The target was a pili assembly chaperone, with this sequence: MLPPVQRIDAMMNGQVKVQGLPDINKLPADRESVFYFNVREIPPKSNKPNTLQIALQTRIKLFWRPKALENTSMKSPWQHKVTLIRNGQDFTVNNPTPYYVIISNASAKKGGNPPAGFTPLMMEPKTSAPLNAKMDSVPVLTYINDYGARMPLYFKCTGNNCQVDEEQSRKG

The starting antibody Fv, numbered sequentially along each chain, was: VH: QVQLQESGPGLVKPSQTLSLTCSFSGFSLTDPDNAVGWIRQPSGKGLEWLAHIWSDDYKDYNPSLKSRLTISKDTSKNQVSLKITSVTAADTAVYFCARIYLMETAFDSWGQGTLVTVSS VL: DIQMTQSTSSLSASVGDRVTITCRASQSIEKRLNWYQQKPGKAVKLLIYWASRLHSGVPSRFSGSGSGTDYTLTISSLQQEDFATYFCQQHRNYPWTFGQGTKLEIK

The two are predicted to dock like this:
Amino acid sequence: MLPPVQRIDAMMNGQVKVQGLPDINKLPADRESVFYFNVREIPPKSNKPNTLQIALQTRIKLFWRPKALENTSMKSPWQHKVTLIRNGQDFTVNNPTPYYVIISNASAKKGGNPPAGFTPLMMEPKTSAPLNAKMDSVPVLTYINDYGARMPLYFKCTGNNCQVDEEQSRKG
Amino acid sequence: QVQLQESGPGLVKPSQTLSLTCSFSGFSLTDPDNAVGWIRQPSGKGLEWLAHIWSDDYKDYNPSLKSRLTISKDTSKNQVSLKITSVTAADTAVYFCARIYLMETAFDSWGQGTLVTVSS
Amino acid sequence: DIQMTQSTSSLSASVGDRVTITCRASQSIEKRLNWYQQKPGKAVKLLIYWASRLHSGVPSRFSGSGSGTDYTLTISSLQQEDFATYFCQQHRNYPWTFGQGTKLEIK
Repeated sequence: MLPPVQRIDAMMNGQVKVQGLPDINKLPADRESVFYFNVREIPPKSNKPNTLQIALQTRIKLFWRPKALENTSMKSPWQHKVTLIRNGQDFTVNNPTPYYVIISNASAKKGGNPPAGFTPLMMEPKTSAPLNAKMDSVPVLTYINDYGARMPLYFKCTGNNCQVDEEQSRKG
Repeated sequence: QVQLQESGPGLVKPSQTLSLTCSFSGFSLTDPDNAVGWIRQPSGKGLEWLAHIWSDDYKDYNPSLKSRLTISKDTSKNQVSLKITSVTAADTAVYFCARIYLMETAFDSWGQGTLVTVSS
Repeated sequence: DIQMTQSTSSLSASVGDRVTITCRASQSIEKRLNWYQQKPGKAVKLLIYWASRLHSGVPSRFSGSGSGTDYTLTISSLQQEDFATYFCQQHRNYPWTFGQGTKLEIK
């Protein structure tokens, strides 16, 4: 799938239509895929001498979800299958699902500030990643759902192995 | 204690299908954090990843070999199988199975390997 | 495909030496790199995962480091049982690929 090129003049809105062509039929049916599109801002030509012109570019993400992976149940978000492994102050986040999981925050309590050095994680299907944060206690994680809402993940731990607390996480 | 053991035919004629079985213990493919994969090593050469399968039947194949490979599992028997169709001399190698554990995303336990020779 | 290059195919060293084995990826692999040890007639062993994390049961004389495209495995004080072939492996992109190996031999 090739990203389209569309020009949008100042003071206008535009829409980009993404069409599925033969390449979309080659995407795996058992997992999500991600694509990146670049939206480039080109400033108007300057009539002033010695003026620096800078073109700006923004990358946006598009997630493709095959029909087999549709999840219409609000009671069973796939993000609730995320687990943590604790090693002292370090945590590893595990995504055992065929979906991407976006972790936007980690904190001691819901809505808290992350530790210094935290950066958001985009977890690929079937992968793990270190949580880039030292935590004194089991963190509350925040994920981004399909609608862009920030949702909490509370954890219960048995030893160093932590699973999502389904009841608490559903309450928000 | 995690253990894996490969079994295979030893000798296969060109154009036939090579069938391999990995039998394992000490973990289960009911646990979503486990996968089993296959790696081969031709004599005196490096390692080549072939395929792996997760507990939920999520599979990945080496794209250069995908048309010839089929990986499958039997969770109740603790077995994973690999078939390679239309074999040639280039498929002569030691074949290993190994566990992938999600937290490491690595082959953390390997079998001893089984030699398969493709010869007329 | 991401090519993994171990520039040294064979390395001679003595017991007690500090040994460094290098691995270069053809593009950034974001620390998605594992190190393995292989001895003839023995099962391959995982040493290091995620570039620098020590696998359970592996002696602390083994360590890994690196980022981007350049990675190293270090053995701080070589023991007799460490003479083996060492492979790096990336899992950033499919196919997962291995370096060709570095054989560590007794001097």

Every structure and binding outcome described here was computed rather than measured.

The first variant, H:L102I in CDR-H3, was predicted to bind far worse than the starting design, our initial reference. (H: and L: mark the antibody's heavy and light chains; residues without a prefix belong to the target.) Like leucine, isoleucine lay against Asn94, Pro96, Lys126 and Thr127 and made a backbone hydrogen bond to Ser128. Next door, however, H:Met103 lost touch with Thr92. Branching closer to the backbone may have strained the loop, but the contacts hardly explained so large a drop.

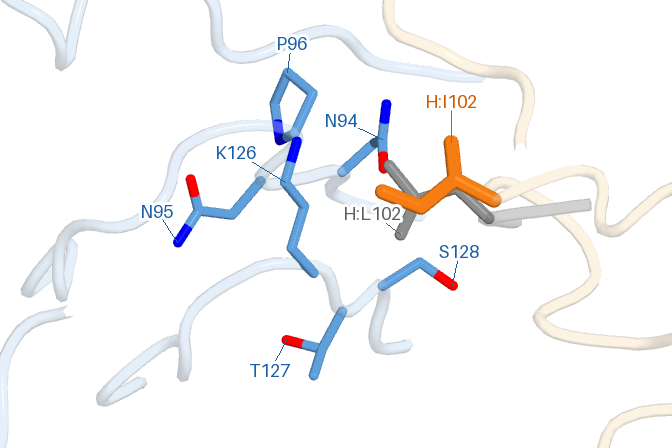
H:L102I is shown near Asn94, Pro96, Lys126 and Ser128, with the old side chain gray, the new one orange and target residues blue. These views use one predicted model apiece and draw its polar contacts as dashes; the text goes by what most predictions agree on, which may be fewer bonds.

H:W54A, in CDR-H2, was also predicted to bind far worse. The tryptophan had rested against Lys126, and with alanine the complex could not be modelled reliably. An indole ring offers a broad face to lysine's long side chain, which a methyl group probably could not replace.

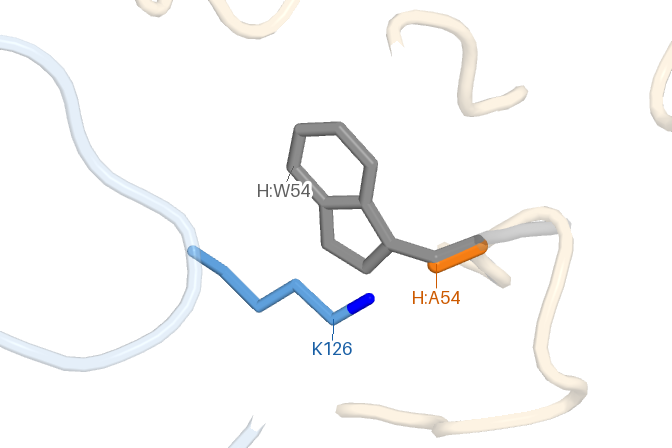
H:W54A is overlaid on the reference pose beside Lys126.

With H:D60Q, further along CDR-H2, predicted binding was worse. The aspartate had formed a salt bridge with Arg31, in a target loop, whereas glutamine only grazed that arginine. The contact between H:Met103 and Thr92 disappeared too. A neutral amide was apparently a poor substitute for a negative charge here.

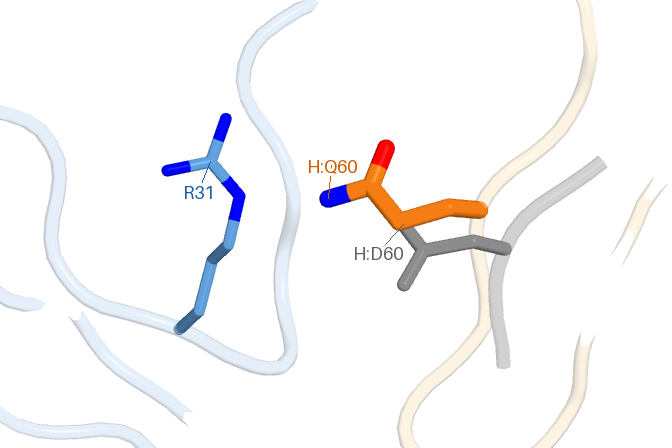
H:D60Q is shown with the target's Arg31.

Back in CDR-H3, H:T105I gave a far worse binding prediction. The threonine had hydrogen-bonded to Ser128, on a target strand, and the variant yielded no dependable pose. Isoleucine keeps threonine's branching near the backbone but is bulkier and has no hydroxyl, so either shape or polarity could have mattered.

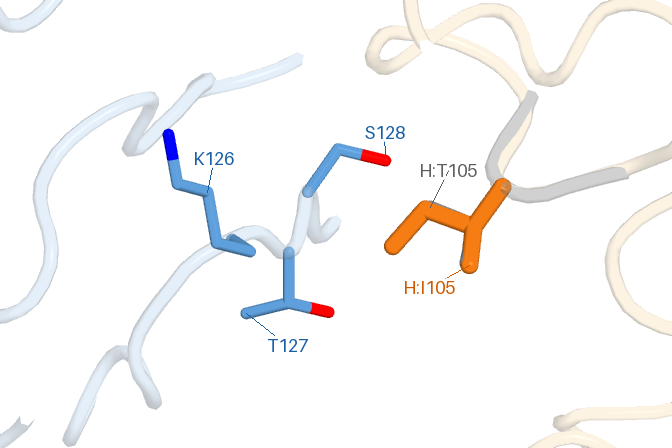
H:T105I is placed on the reference pose next to Lys126, Thr127 and Ser128.

The pair H:K59Y + H:L102S was predicted to bind far worse. In the reference, H:Lys59 of CDR-H2 hydrogen-bonded to Arg31 through its backbone, while H:Leu102 sat among Asn94, Pro96, Lys126 and Thr127. The variant could not be placed with confidence. A small serine may have left that space unfilled, although the tyrosine could have contributed as well.

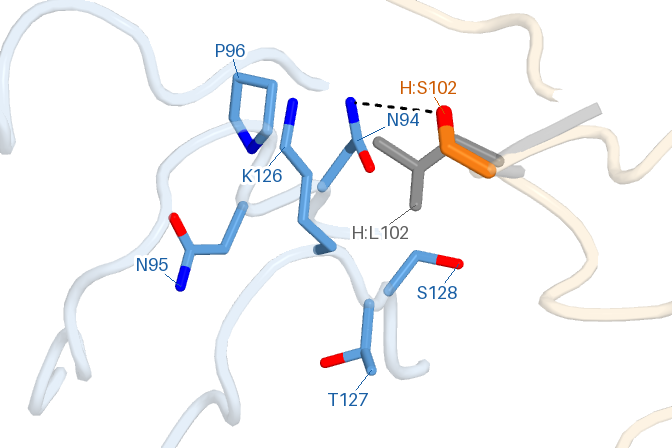
H:L102S is shown among Asn94, Pro96, Lys126 and Thr127.

H:Y58Q + H:L102R likewise came out far worse in predicted binding. H:Tyr58, in CDR-H2, had hydrogen-bonded to Arg31 and nestled against Arg31, Pro98, Pro125 and Lys126. The variant, which had no trustworthy pose, both removed that ring and put a positive charge where leucine had touched Lys126. Either change could have been costly.

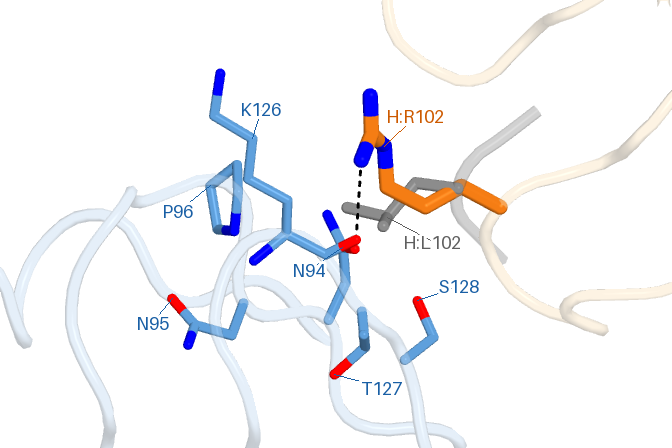
H:L102R appears with Asn94, Pro96, Lys126 and Thr127.

The single change H:Y58R was predicted to bind far worse too. No convincing complex emerged, so only the old contacts offered a clue. Tyrosine had touched both Arg31 and Lys126, and an arginine in its place would probably have been repelled by those positive neighbours.

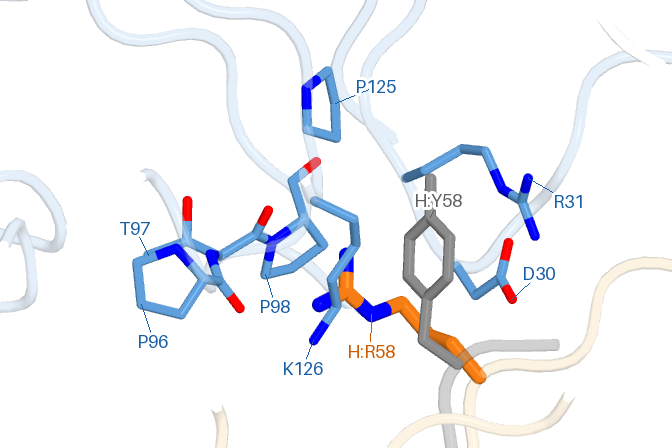
H:Y58R is overlaid on the reference pose among Arg31, Pro98, Pro125 and Lys126.

For H:W54E + L:W50I, the prediction was again far worse binding. H:Trp54 had covered Lys126, and L:Trp50 in CDR-L2 had lain along Ser128, Ala129 and Pro130. Without these rings, the antibody's position was uncertain. Glutamate can pair with lysine, but any such attraction seemed insufficient to rescue this combination, and the light-chain change was never assessed alone.

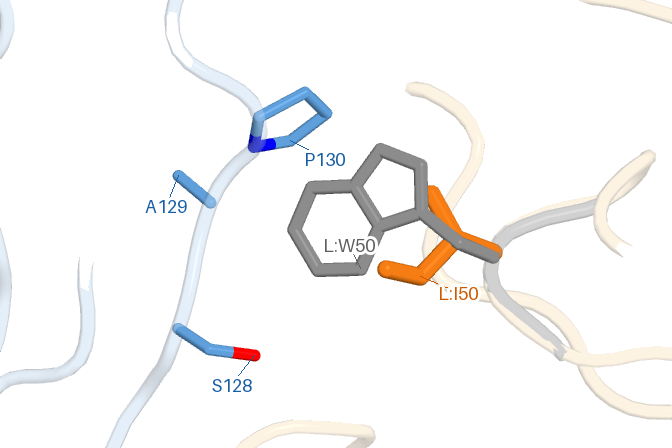
L:W50I is set on the reference pose beside Ser128, Ala129 and Pro130.

H:M103S, in CDR-H3, was predicted to bind far better and became the reference. Methionine had leaned on the strand residues Ile85 and Thr92. Serine gave up that packing while keeping the backbone hydrogen bond to Ser128. No new contact accounted for the gain, but perhaps methionine had been crowded, and a smaller residue let the loop settle more comfortably.

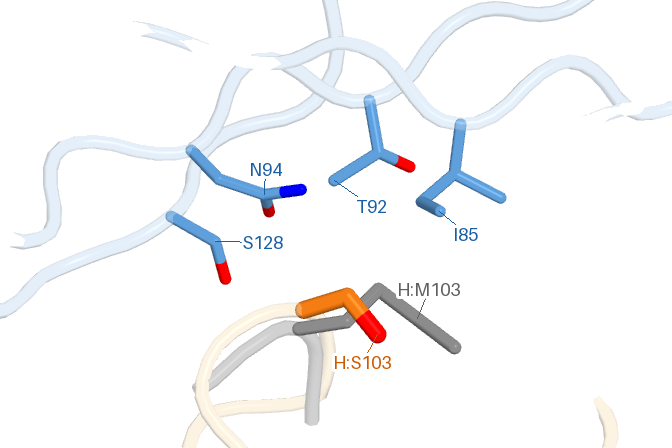
H:M103S is shown with Ile85, Thr92, Asn94 and Ser128.

On this background, H:Y58L left predicted binding about the same and was not kept. In the new reference, tyrosine touched Arg31, Pro98, Pro125 and Lys126 without its earlier hydrogen bond. Leucine covered much the same patch, exchanging Pro125 for Asp30. Set beside the arginine result, this suggested that uncharged, hydrophobic bulk mattered more than the aromatic ring itself.

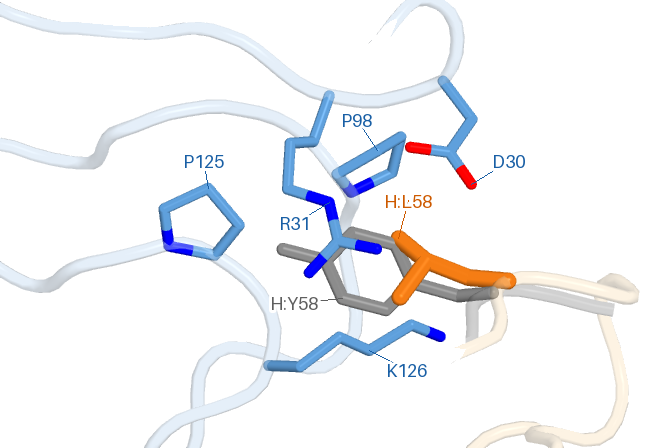
H:Y58L is shown among Asp30, Arg31, Pro98, Pro125 and Lys126.

H:S103L + L:R32K was predicted to bind far worse. The antibody shifted on the target, and H:Leu103 met Pro120 in place of serine's backbone bond to Ser128. In CDR-L1, L:Arg32 had brushed Glu124 and Thr127, whereas lysine found no lasting partner. The hydrogen bond from H:Thr105 to Ser128 and the salt bridge from L:Arg92 to Glu124 also vanished. Renewed bulk at H:103 was a plausible cause, though it could not be separated from the light-chain change.

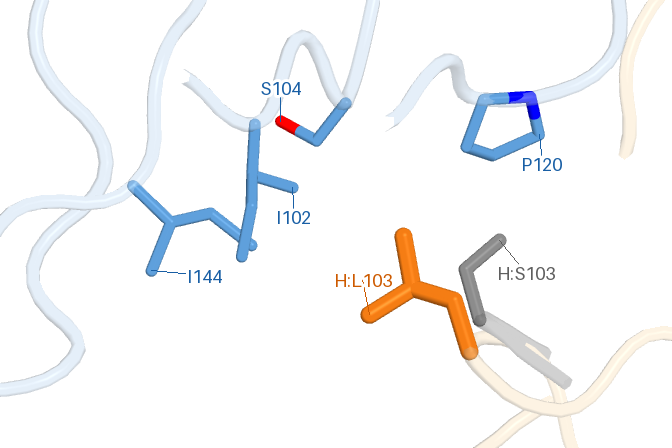
H:S103L is shown near Ile102, Ser104, Pro120 and Ile144, with the reference antibody laid onto the variant's pose.

H:D33N + H:T105M was predicted to bind better, and both changes joined H:M103S in the reference. In CDR-H1, H:Asp33 had only skimmed Pro96, and asparagine made no consistent contact. At H:105, threonine's hydrogen bonds with Ser128 gave way to methionine lying against Thr127. Hydrogen bonding there was thus dispensable in this setting, and a flexible, unbranched chain may have fitted where isoleucine had not. Still, the gain could not be assigned to either change alone.

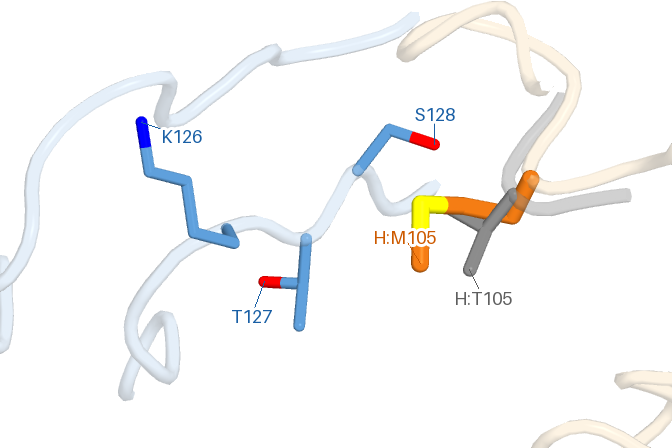
H:T105M appears beside Lys126, Thr127 and Ser128.

With H:K59N + L:R92S, predicted binding was essentially unchanged, and the reference stayed. Asparagine preserved the bond from H:59 to Arg31, as one might expect of a backbone interaction. L:Arg92, in CDR-L3, by now made only glancing contact with Glu124, so serine's lack of a steady partner probably cost little. Elsewhere, H:Tyr58 lost its hydrogen bond to Arg31 and L:Arg53 came against Pro130, effects that may have offset each other.

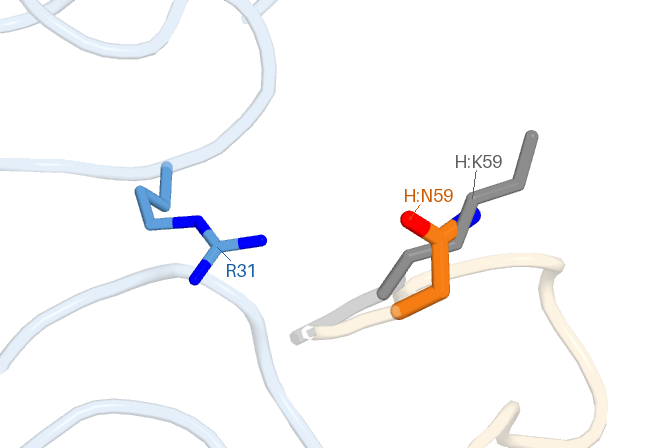
H:K59N is shown next to Arg31.

H:D56P, in CDR-H2, was predicted to bind worse. Aspartate had formed a salt bridge with Lys126, whereas proline had no stable contact with the target. A new backbone hydrogen bond from H:Ser55 to Lys126 apparently did not make up for the missing charge, and proline may also have constrained the loop.

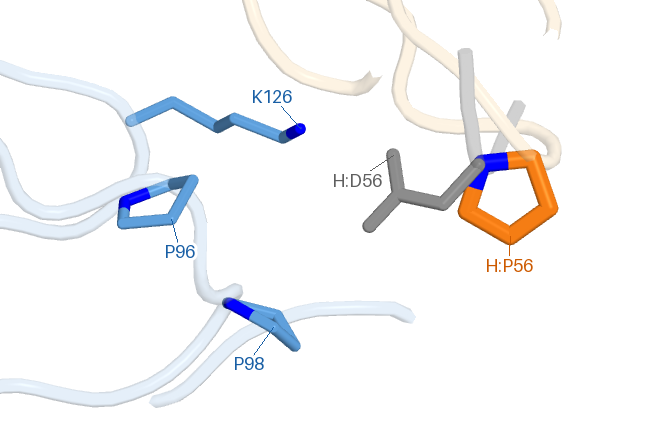
H:D56P is shown with Pro96, Pro98 and Lys126.

The binding prediction for H:P32Q + H:S103D was also worse. In CDR-H1, proline had lightly touched Pro96, and glutamine just reached both Pro96 and Lys81. H:Ser103 in this reference only grazed Ile85, Thr92, Asn94 and Ser128, while aspartate pressed against Ile85 and made a backbone hydrogen bond to Ser128. L:Arg32 gained a hydrogen bond to Thr127 as well. The cost of placing a charge against hydrophobic Ile85 may have outweighed these additions, though the glutamine's part remained unknown.

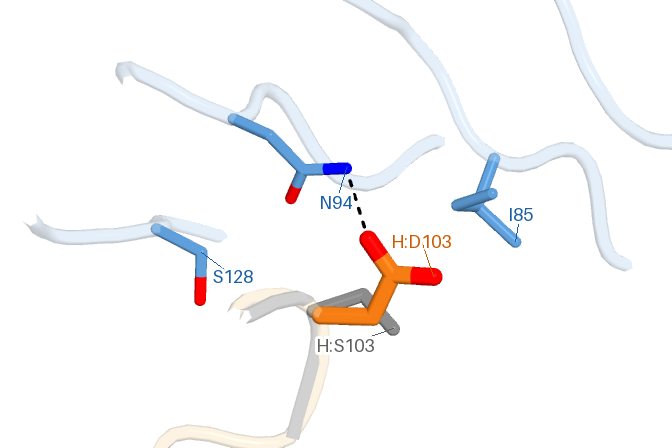
H:S103D appears with Ile85, Asn94 and Ser128.

H:L102F was predicted to bind far worse. Phenylalanine retained all of leucine's contacts and added Asn95. Around it, H:Met105 gained contact with Ser128 and L:Arg53 with Pro130, while H:Tyr58 lost Pro125. These contacts did not explain the size of the loss. Together with the isoleucine result, it suggested a site that was particular about shape as well as hydrophobicity.

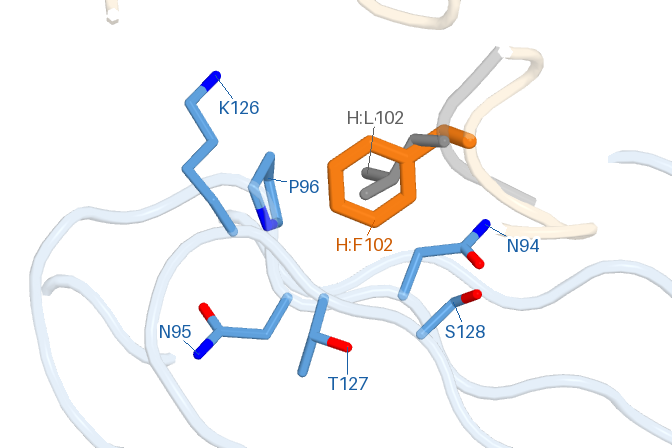
H:L102F is shown among Asn94, Asn95, Pro96, Lys126 and Thr127.

H:L102D + H:E104D, both in CDR-H3, gave far worse predicted binding. H:Glu104 had been only marginally in touch with Ser128, whereas H:Leu102 was closely surrounded by target residues. The variant had no reliable pose. Putting a carboxylate in leucine's place seemed the likelier problem, but the pair did not isolate it.

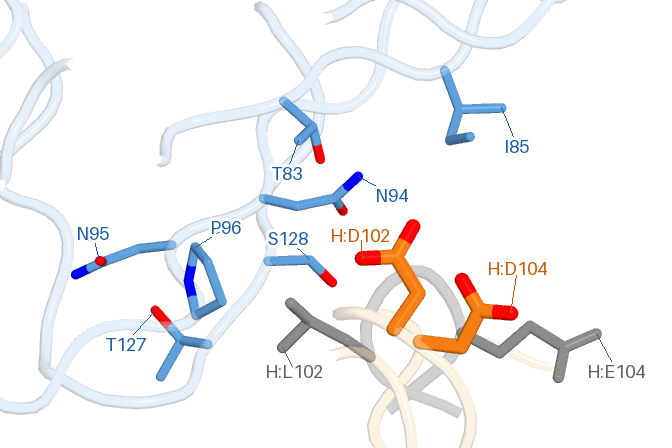
H:L102D + H:E104D is overlaid on the reference pose near Ile85, Asn94, Pro96, Thr127 and Ser128.

The best design overall carried H:D33N + H:M103S + H:T105M and was predicted to bind far better than the start, with a confidently modelled interface. Its sequence was: VH: QVQLQESGPGLVKPSQTLSLTCSFSGFSLTDPNNAVGWIRQPSGKGLEWLAHIWSDDYKDYNPSLKSRLTISKDTSKNQVSLKITSVTAADTAVYFCARIYLSEMAFDSWGQGTLVTVSS VL: DIQMTQSTSSLSASVGDRVTITCRASQSIEKRLNWYQQKPGKAVKLLIYWASRLHSGVPSRFSGSGSGTDYTLTISSLQQEDFATYFCQQHRNYPWTFGQGTKLEIK

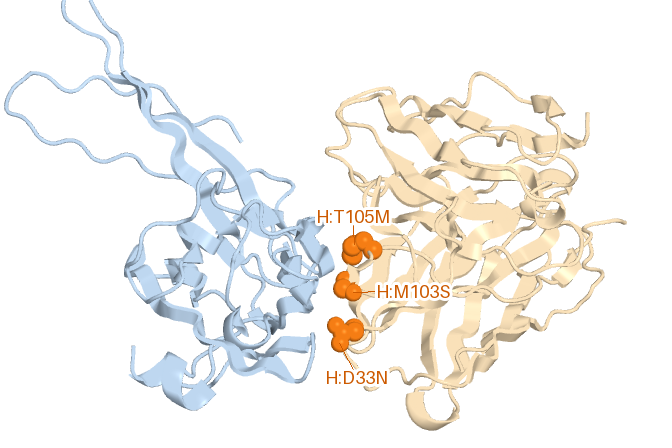
The whole final complex is shown with the target pale blue, the antibody pale orange and the side chains changed by H:D33N + H:M103S + H:T105M as orange spheres.

What, then, did this target want from a binder? The predictions favored a CDR-H2 that answered its positive residues with negative ones, H:Asp60 for Arg31 and H:Asp56 for Lys126. They also favored the broad ring of H:Trp54 against Lys126 and a sizeable uncharged residue at H:58, where tyrosine and leucine both served. H:59 bonded through its backbone and tolerated asparagine. On the light chain, L:Trp50 lay along Ser128 to Pro130 and L:Arg53 hydrogen-bonded to Thr92 in the final model, though neither was tested by itself.

In CDR-H3, the predictions favored leucine at H:102 over every alternative tried, with its side chain among Asn94, Pro96, Lys126 and Thr127 and its backbone bonded to Ser128. Beside it they preferred a small, neutral serine at H:103 and, at least in company with H:Asn33, a flexible methionine at H:105. They weighed against removing the acids at H:56 and H:60, shrinking H:Trp54, putting a positive charge at H:58, reshaping H:Leu102, using isoleucine at H:105 and, probably, adding bulk or negative charge at H:103. Along this loop, a comfortable fit appeared to matter more than extra contacts.